# Editing a minibinder against a MazG-related protein

The target is a MazG-related protein from Gammaproteobacteria.

Target sequence: MAQYETTSEVIVSQKVKVALLWLKDILESKQISYQIVGGLAAKIHGGSREVADIDLYIHKSDVHKILADVNQYISKPLTHYIEGSWDLEYFQLIYGSQKIEIGLAPGTKIRASEGDKWHELHTNFERSVSGEYLGVVVPTIPVDDLVAYKRVLGREVDLIDIQELTGEIAP

Starting binder: SYADELRAIVKEAKTPEELIEGAFAFALRAVEANIKKGDPATNEMILQVTEAIVNQVEAAEKSEDLEAIFQKTKDRIQEIADQQ

Modelled complex:
């Protein structure tokens, strides 16, 4: 069991790294601005939770530049979704068993898990900071921006991330 | 060649961890080497190798026959090498 727990940690981190490097190459070769967000951004900033998905935003006006290159990996098509706490346009890829979710900015809205009020999520690509995951350098949402939207969502995992990133006790 | 690299990884791996490490090191090198070309066949090979390793871990969580699972994973990677 300890051996497979160590193996499982290697699997998670290495498949994230493989997929991230692949995606970074496509986006940067096409000069597409992007911003890593979500759980991977929390991990980059020092969070302890295991990365589940690679979450990022690109400009809505840039999406046509990438679709042909990633078409064979699309697992959820680009369209408008209203799902739980999220109201956004996004598409999902699976590359090497790693899920990637690419949201379009502007236009994303979020709400508290038990709330009815939608809040616009403003992605500011110019505020990106240089983040590093296992030697892969990517533009990453600033900690303050990450914490701000996680406070709106308020899921258990968001509260954990907020506490780890800020040292604050969540309400 | 990619085939030769994959065959070496299979031959030299004595443990599941060595196979995983070797396979991911290979996948990362192949992604980097394929940056400008974006060759679909190379991407497919990378995906297959990565999936073989993920499947090893998932199978091991469901079974106590770890040696059989290790051998099955080596066989799969050998098949991928033979397709190159």
């Amino acid at each position: 069991m300890a051996q497979y727990e160590t193996t499982s940690e290697v699997i998670v981190s290495q498949k994230v790294k493989v997929a991230l490097l692949w995606l970074k190459d496509i986006l940067e070769s096409k000069q597409i601005s992007y911003q890593i967000v979500g759980g991977l951004a929390a991990k980059i900033h020092g969070g302890s939770r295991e990365v589940a998905d690679i979450d990022l935003y690109i400009h809505k006006s840039d999406v046509h530049k990438i679709l042909a290159d990633v078409n064979q990996y699309i697992s959820k098509p680009l369209t408008h979704y209203i799902e739980g706490s999220w109201d956004l346009e996004y598409f999902q890829l699976i590359y090497g068993s790693q899920k990637i979710e690419i949201g379009l900015a502007p236009g994303t809205k979020i709400r508290a898990s038990e709330g009815d009020k939608w809040h616009e999520l403003h992605t500011n690509f110019e505020r990106s900071v240089s983040g590093e995951y296992l030697g892969v350098v990517v533009p990453t949402i600033p900690v303050d921006d990450l914490v701000a939207y996680k406070r709106v969502l308020g899921r258990e995992v968001d509260l954990i991330d907020i506490q780890e990133l800020t040292g604050e006790i969540a309400p | 060649s990619y085939a030769d690299e994959l065959r070496a990884i299979v031959k030299e791996a004595k443990t599941p961890e060595e196979l995983i490490e070797g396979a991911f090191a290979f996948a990362l090198r192949a992604v980097e080497a394929n940056i400008k070309k974006g060759d679909p066949a190379t991407n497919e090979m990378i995906l297959q190798v990565t999936e073989a390793i993920v499947n090893q871990v998932e199978a091991a969580e469901k079974s106590e026959d770890l040696e059989a699972i290790f051998q099955k994973t080596k066989d799969r990677i050998q098949e991928i090498a033979d397709q190159q």

All structures and changes in binding here are predictions, not measurements.

## 1. F24D/I35H

Q: What does F24D/I35H, in the binder's second helix and the following loop, do?

A: Computed binding goes down. Neither this mutant nor the starting design, which remains the incumbent, is placed reliably on the target, so contacts cannot explain why.

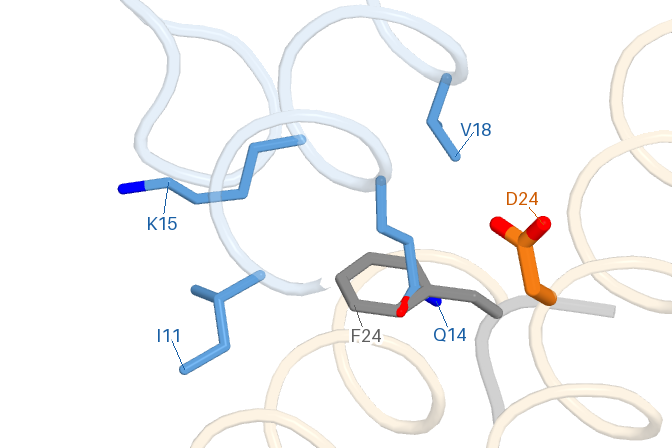
F24D, with the old side chain gray, the new one orange, and target Ile11, Gln14, Lys15 and Val18 blue. Here and below, any dashes link polar atoms that lie close in one sampled model; the description keeps to bonds found in a majority of the models.

## 2. T50V

Q: How does T50V, in the third helix, fare?

A: Predicted affinity rises sharply, making this the incumbent. The binder now has a credible pose, with Val50 against target Gly96. Replacing a hydroxyl with a methyl probably makes this position easier to bury.

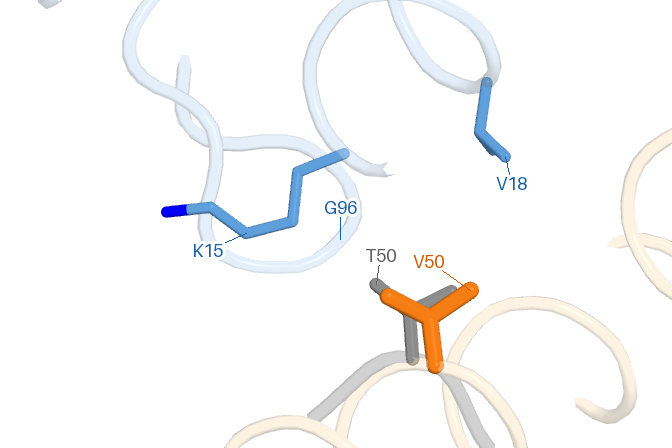
T50V beside target Lys15, Val18 and Gly96.

## 3. L28I

Q: Does L28I, in the second helix, matter?

A: The modelled interface improves greatly, and the edit is kept. Leucine touched target Lys17 and Val18; isoleucine reaches Leu21 as well. Its different branching may fit this target helix better.

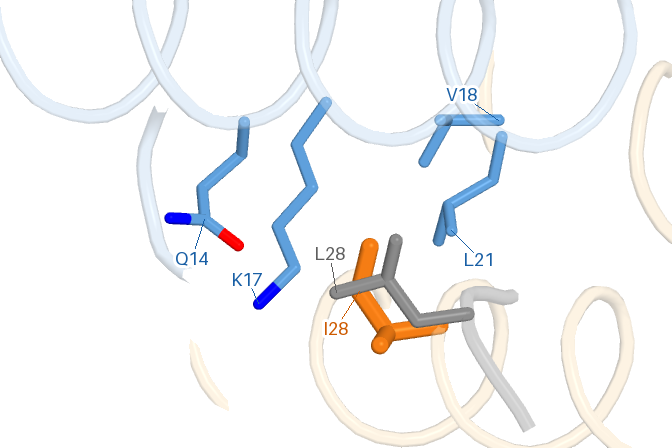
L28I with target Lys17, Val18 and Leu21.

## 4. I28E/K36G

Q: What follows from I28E/K36G?

A: Predicted affinity falls steeply. Binder Glu28 forms a salt bridge with target Lys17 but gives up Val18 and Leu21. In the binder's loop, Gly36 preserves the backbone hydrogen bond to target Asp25. Lost nonpolar contact is a plausible cause, though neither edit is tested alone.

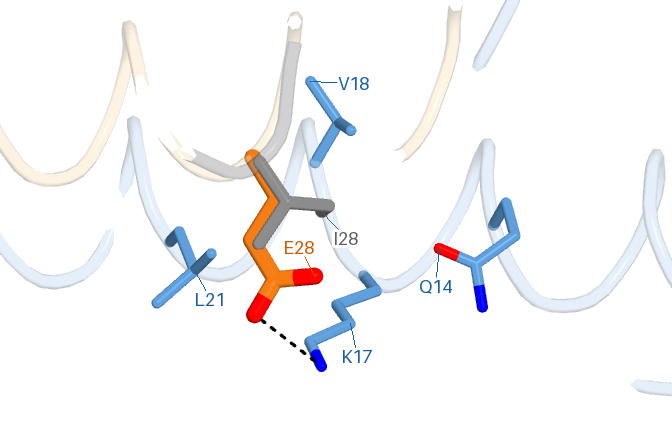
I28E near target Lys17, Val18 and Leu21.

## 5. N43V

Q: How does the third helix take N43V?

A: The edit is predicted to be very damaging. Binder Asn43 hydrogen-bonded to target Tyr73 and Tyr95, which valine's side chain cannot do. The binder shifts, leaving Val43 grazing target Thr7, while its Ile28 and Val31 both lose target Leu21.

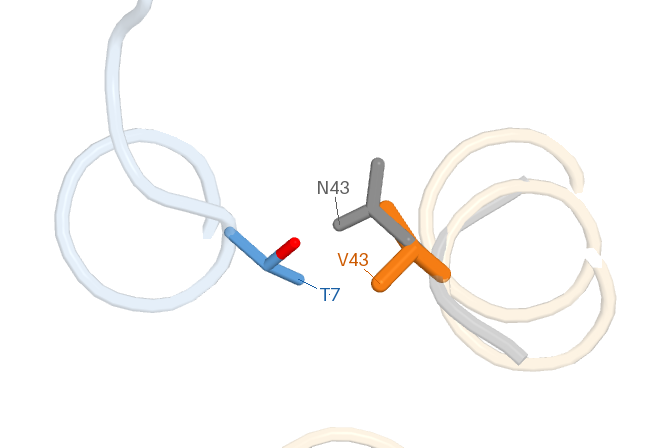
N43V near target Thr7, with the old binder overlaid on the new pose.

## 6. I28F

Q: What happens with the aromatic edit I28F?

A: The modelled interface deteriorates badly. Phe28 keeps target Lys17 and Leu21 but trades Val18 for Val136, and binder Lys36 loses its backbone bond to target Asp25. The ring may be too bulky here.

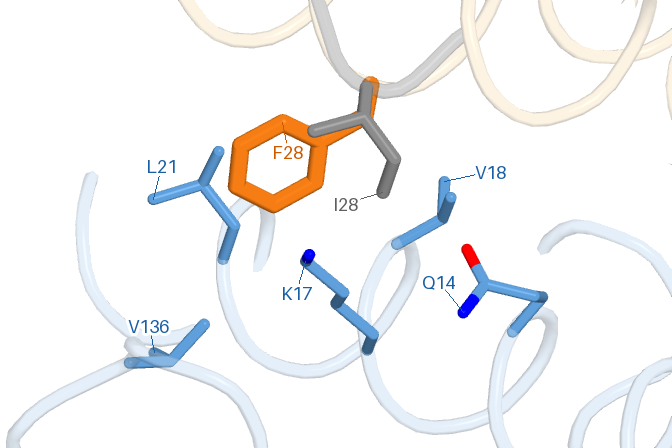
I28F among target Lys17, Val18, Leu21 and Val136.

## 7. N43L

Q: What about N43L, which roughly preserves size?

A: By the model, this mutant is far less likely to bind. No dependable pose emerges. As with valine, losing the amide that bonded to target Tyr73 and Tyr95 may be responsible.

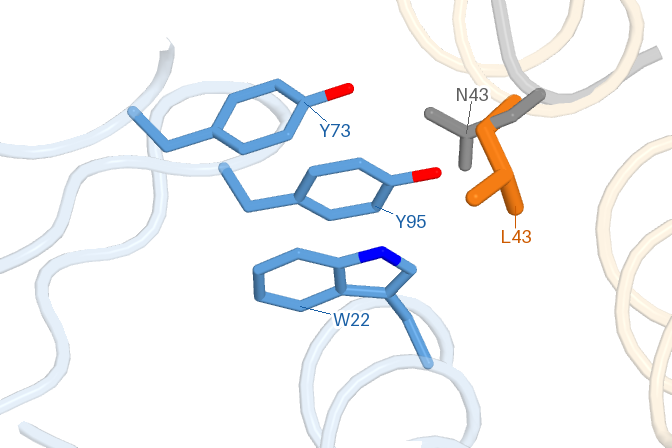
N43L with target Trp22, Tyr73 and Tyr95.

## 8. F24L/N43T

Q: How does F24L/N43T compare with the incumbent?

A: Computed binding drops a long way. Binder Phe24 lay against target Ile11, Gln14 and Lys15, and Asn43 bonded to the two target tyrosines. The mutant cannot be placed with confidence, and either edit could be the cause.

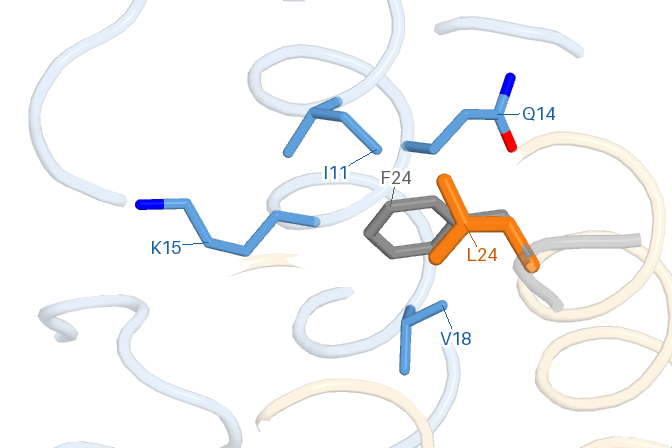
F24L beside target Ile11, Gln14 and Lys15.

## 9. V50D

Q: What does a charge introduced by V50D do?

A: Predicted affinity plunges, and the pose becomes uncertain. Binder Val50 sat against target Val18 and Gly96, where aspartate would probably shed water without finding a compensating charge.

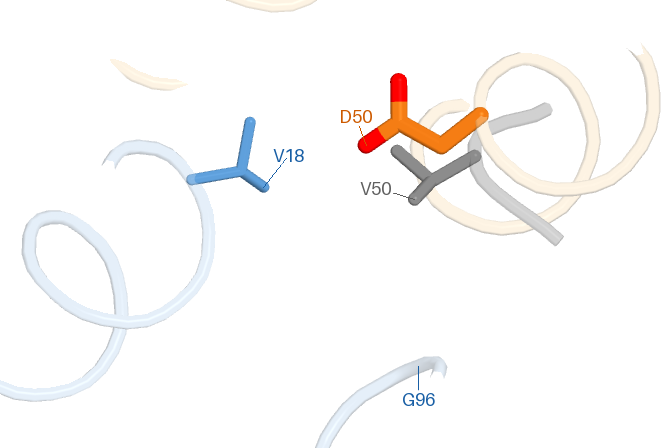
V50D with target Val18 and Gly96.

## 10. F24D

Q: How does F24D behave alone?

A: It is predicted to be severely damaging. The model finds no convincing placement, plausibly because a short, charged side chain cannot replace the ring covering target Ile11, Gln14 and Lys15.

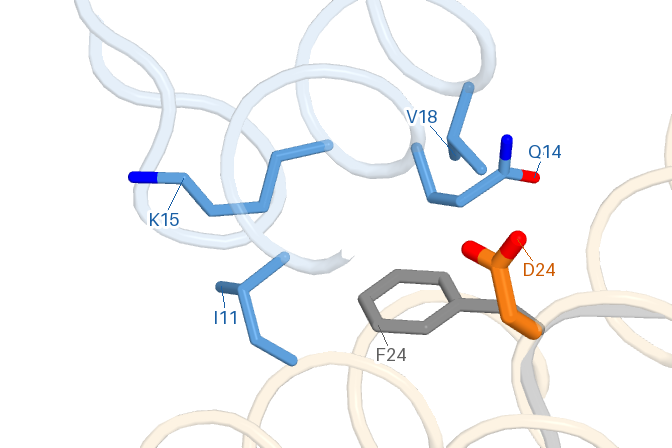
F24D laid onto the earlier design's pose, near target Ile11, Gln14 and Lys15.

## 11. V31A/V54E

Q: What comes of V31A/V54E, spanning the second and third helices?

A: Computed binding goes down markedly. Ala31 still touches target Leu21. Position 54, which rested on target Ser97, now hydrogen-bonds to it and forms a salt bridge with Lys15. However, binder Ile35 loses target Asp25, and binder Asn43 loses its tyrosine hydrogen bonds. These distant losses seem to outweigh the local gains.

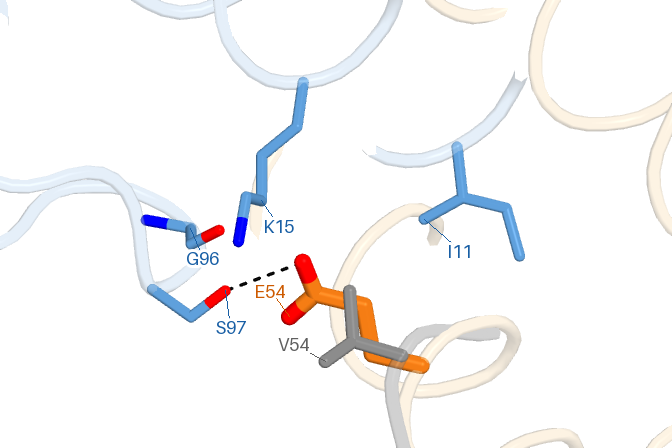
V54E with target Lys15, Gly96 and Ser97.

## 12. L47A/E51D

Q: What if L47A/E51D shortens two side chains in the third helix?

A: The modelled interface improves substantially, giving a new incumbent. Ala47 keeps target Tyr95 but releases Tyr73. Where Glu51 only brushed target Ser97, Asp51 hydrogen-bonds to its backbone and side chain and touches Gly96.

Binder Glu44 now bonds to target Tyr73, while binder Asn43 exchanges its earlier bonds for contact with target Trp22 and a backbone bond to Tyr95. Binder Ile28 loses target Leu21. The shorter side chains may seat the helix better, but neither edit can be credited alone.

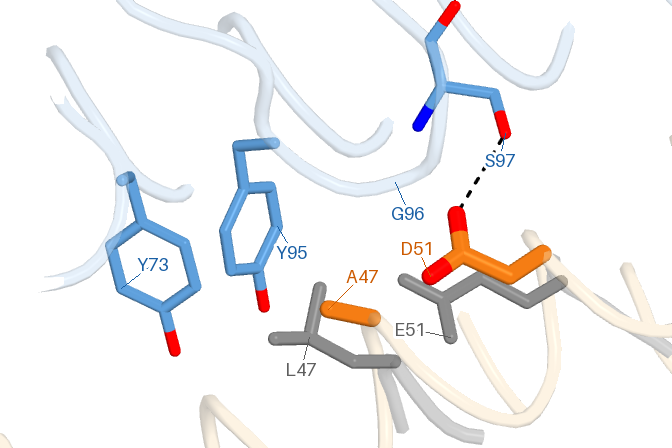
L47A/E51D with target Tyr73, Tyr95, Gly96 and Ser97.

## 13. F24T

Q: How does this incumbent respond to F24T?

A: Predicted affinity falls heavily. Thr24 meets target Val10 and Ile11 but no longer Gln14 or Lys15, suggesting it is too small. Other contacts rearrange, with binder Val50 moving from target Val18 to Lys15.

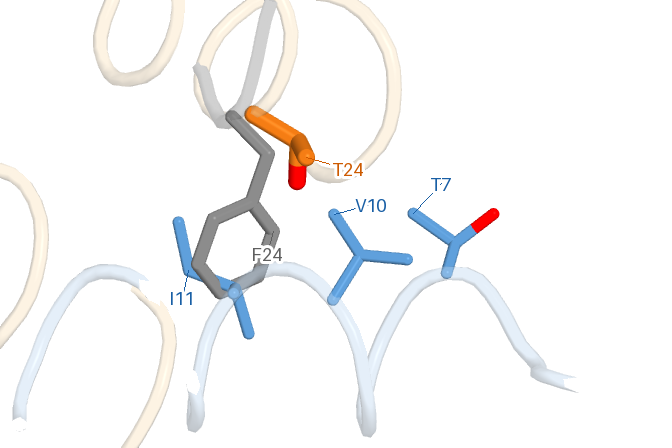
F24T near target Thr7, Val10 and Ile11, with the old binder overlaid on the new pose.

## 14. F24R/A47S

Q: What is the effect of F24R/A47S?

A: The model rates binding much less likely. Arg24 touches target Val10 and Gln14, abandoning Ile11 and Lys15. Ser47 gains a hydrogen bond to the backbone of target Gly96, but binder Asp51 loses its bond to the backbone of target Ser97. The two edits' effects cannot be separated.

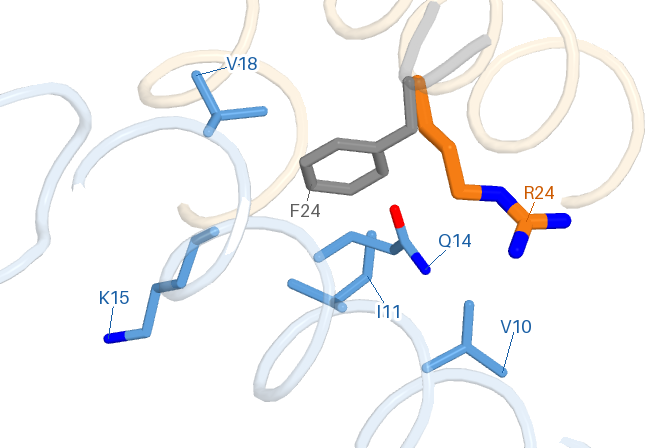
F24R among target Val10, Ile11, Gln14 and Lys15.

## 15. N43E/I46Y

Q: Where does N43E/I46Y, in the third helix, lead?

A: Computed binding declines steeply, with no trustworthy pose. Binder Asn43 lay against target Trp22, while Ile46 only skimmed target Val18 and Tyr95. Added charge, added bulk or both may disturb this patch.

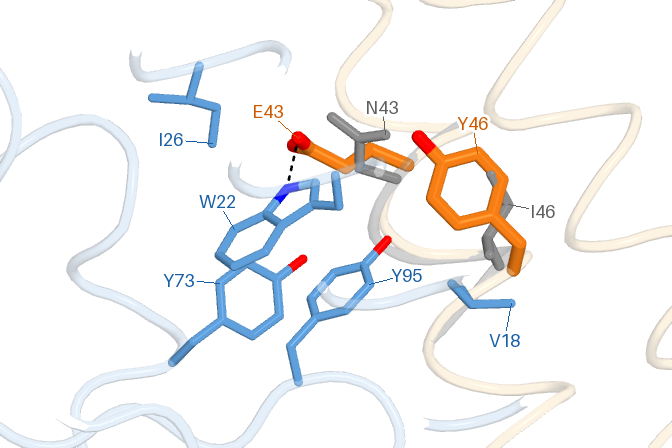
N43E/I46Y with target Val18, Trp22, Tyr73 and Tyr95.

## 16. F24Q

Q: What does the neutral, polar edit F24Q bring?

A: The modelled interface deteriorates greatly. Gln24 retains target Ile11 and Gln14 and hydrogen-bonds to the Val10 backbone, but loses Lys15. The binder shifts, and its Asp51 parts from target Gly96 and the Ser97 backbone. The new bond apparently cannot make up for the ring.

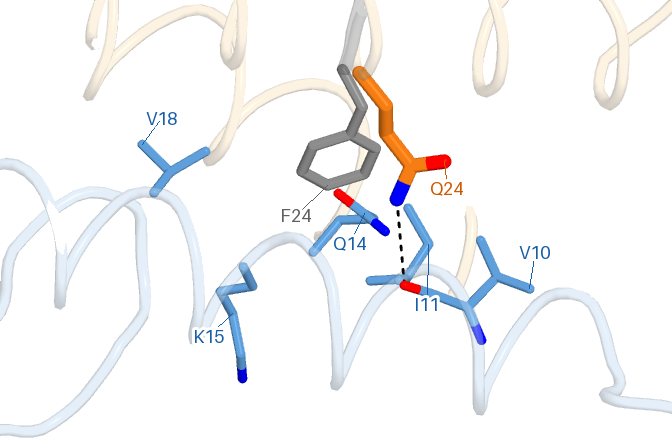
F24Q beside target Val10, Ile11, Gln14 and Lys15.

## 17. E17I/V57R

Q: How does E17I/V57R, in the second and third helices, turn out?

A: It is predicted to be tolerated, with essentially no change, so the incumbent stays. Binder position 17 still just grazes target Thr7. Arg57 touches target Ile11 as valine did, perhaps through its aliphatic stem.

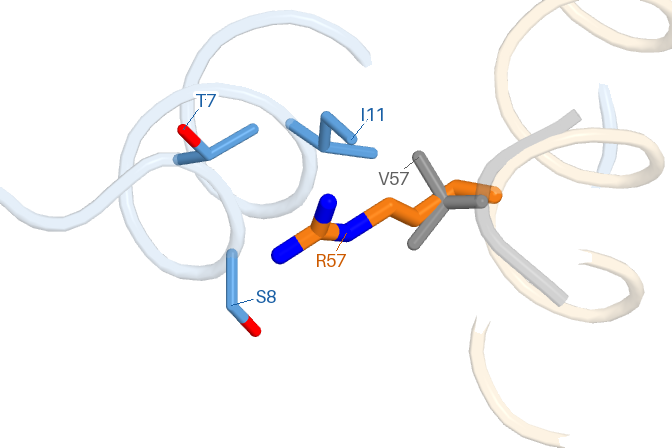
V57R with target Thr7, Ser8 and Ile11.

## 18. A47P

Q: What does A47P do within the third helix?

A: Predicted affinity falls. Pro47 adds target Tyr73 to the Tyr95 contact, but binder Asn43 loses target Trp22 and its backbone bond to Tyr95, and binder Lys36 loses its bond to target Asp25. Proline, lacking a backbone NH, may distort the helix.

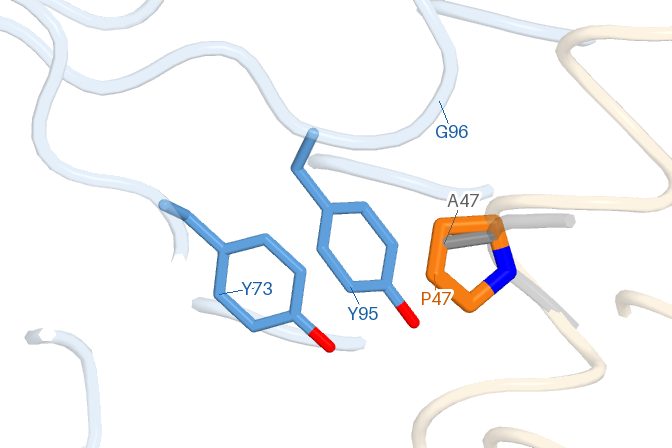
A47P with target Tyr73, Tyr95 and Gly96.

## What this target wants

The best design overall carries L28I/L47A/T50V/E51D and has a confident modelled interface, with predicted binding far better than at the start.

Final binder: SYADELRAIVKEAKTPEELIEGAFAFAIRAVEANIKKGDPATNEMIAQVVDAIVNQVEAAEKSEDLEAIFQKTKDRIQEIADQQ

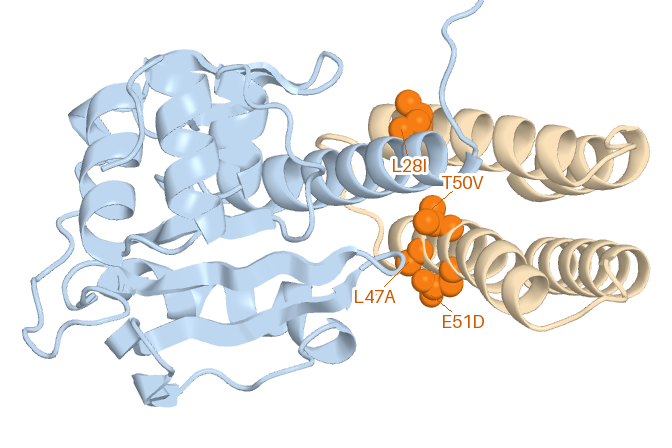
The final complex, with the target pale blue, the binder pale orange and the side chains that differ from the start as orange spheres.

Along the target helix from Ile11 to Trp22, the predictions favor nonpolar binder residues: phenylalanine at 24, isoleucine at 28 and valine at 50, with further contact from Ile20 and Val31. Around target Tyr73 and Tyr95 to Ser97, they favor compact or hydrogen-bonding binder side chains: Asn43, and Ala47 together with Asp51, alongside Glu44. Binder positions 17 and 57 appear more permissive.

The predictions argue against polar replacements at 24, a negative charge at 50, an aromatic ring at 28, nonpolar replacements at 43 and proline at 47. In these models, a new salt bridge or hydrogen bond is no guarantee of improvement, so each edit is best judged by what happens across the whole interface.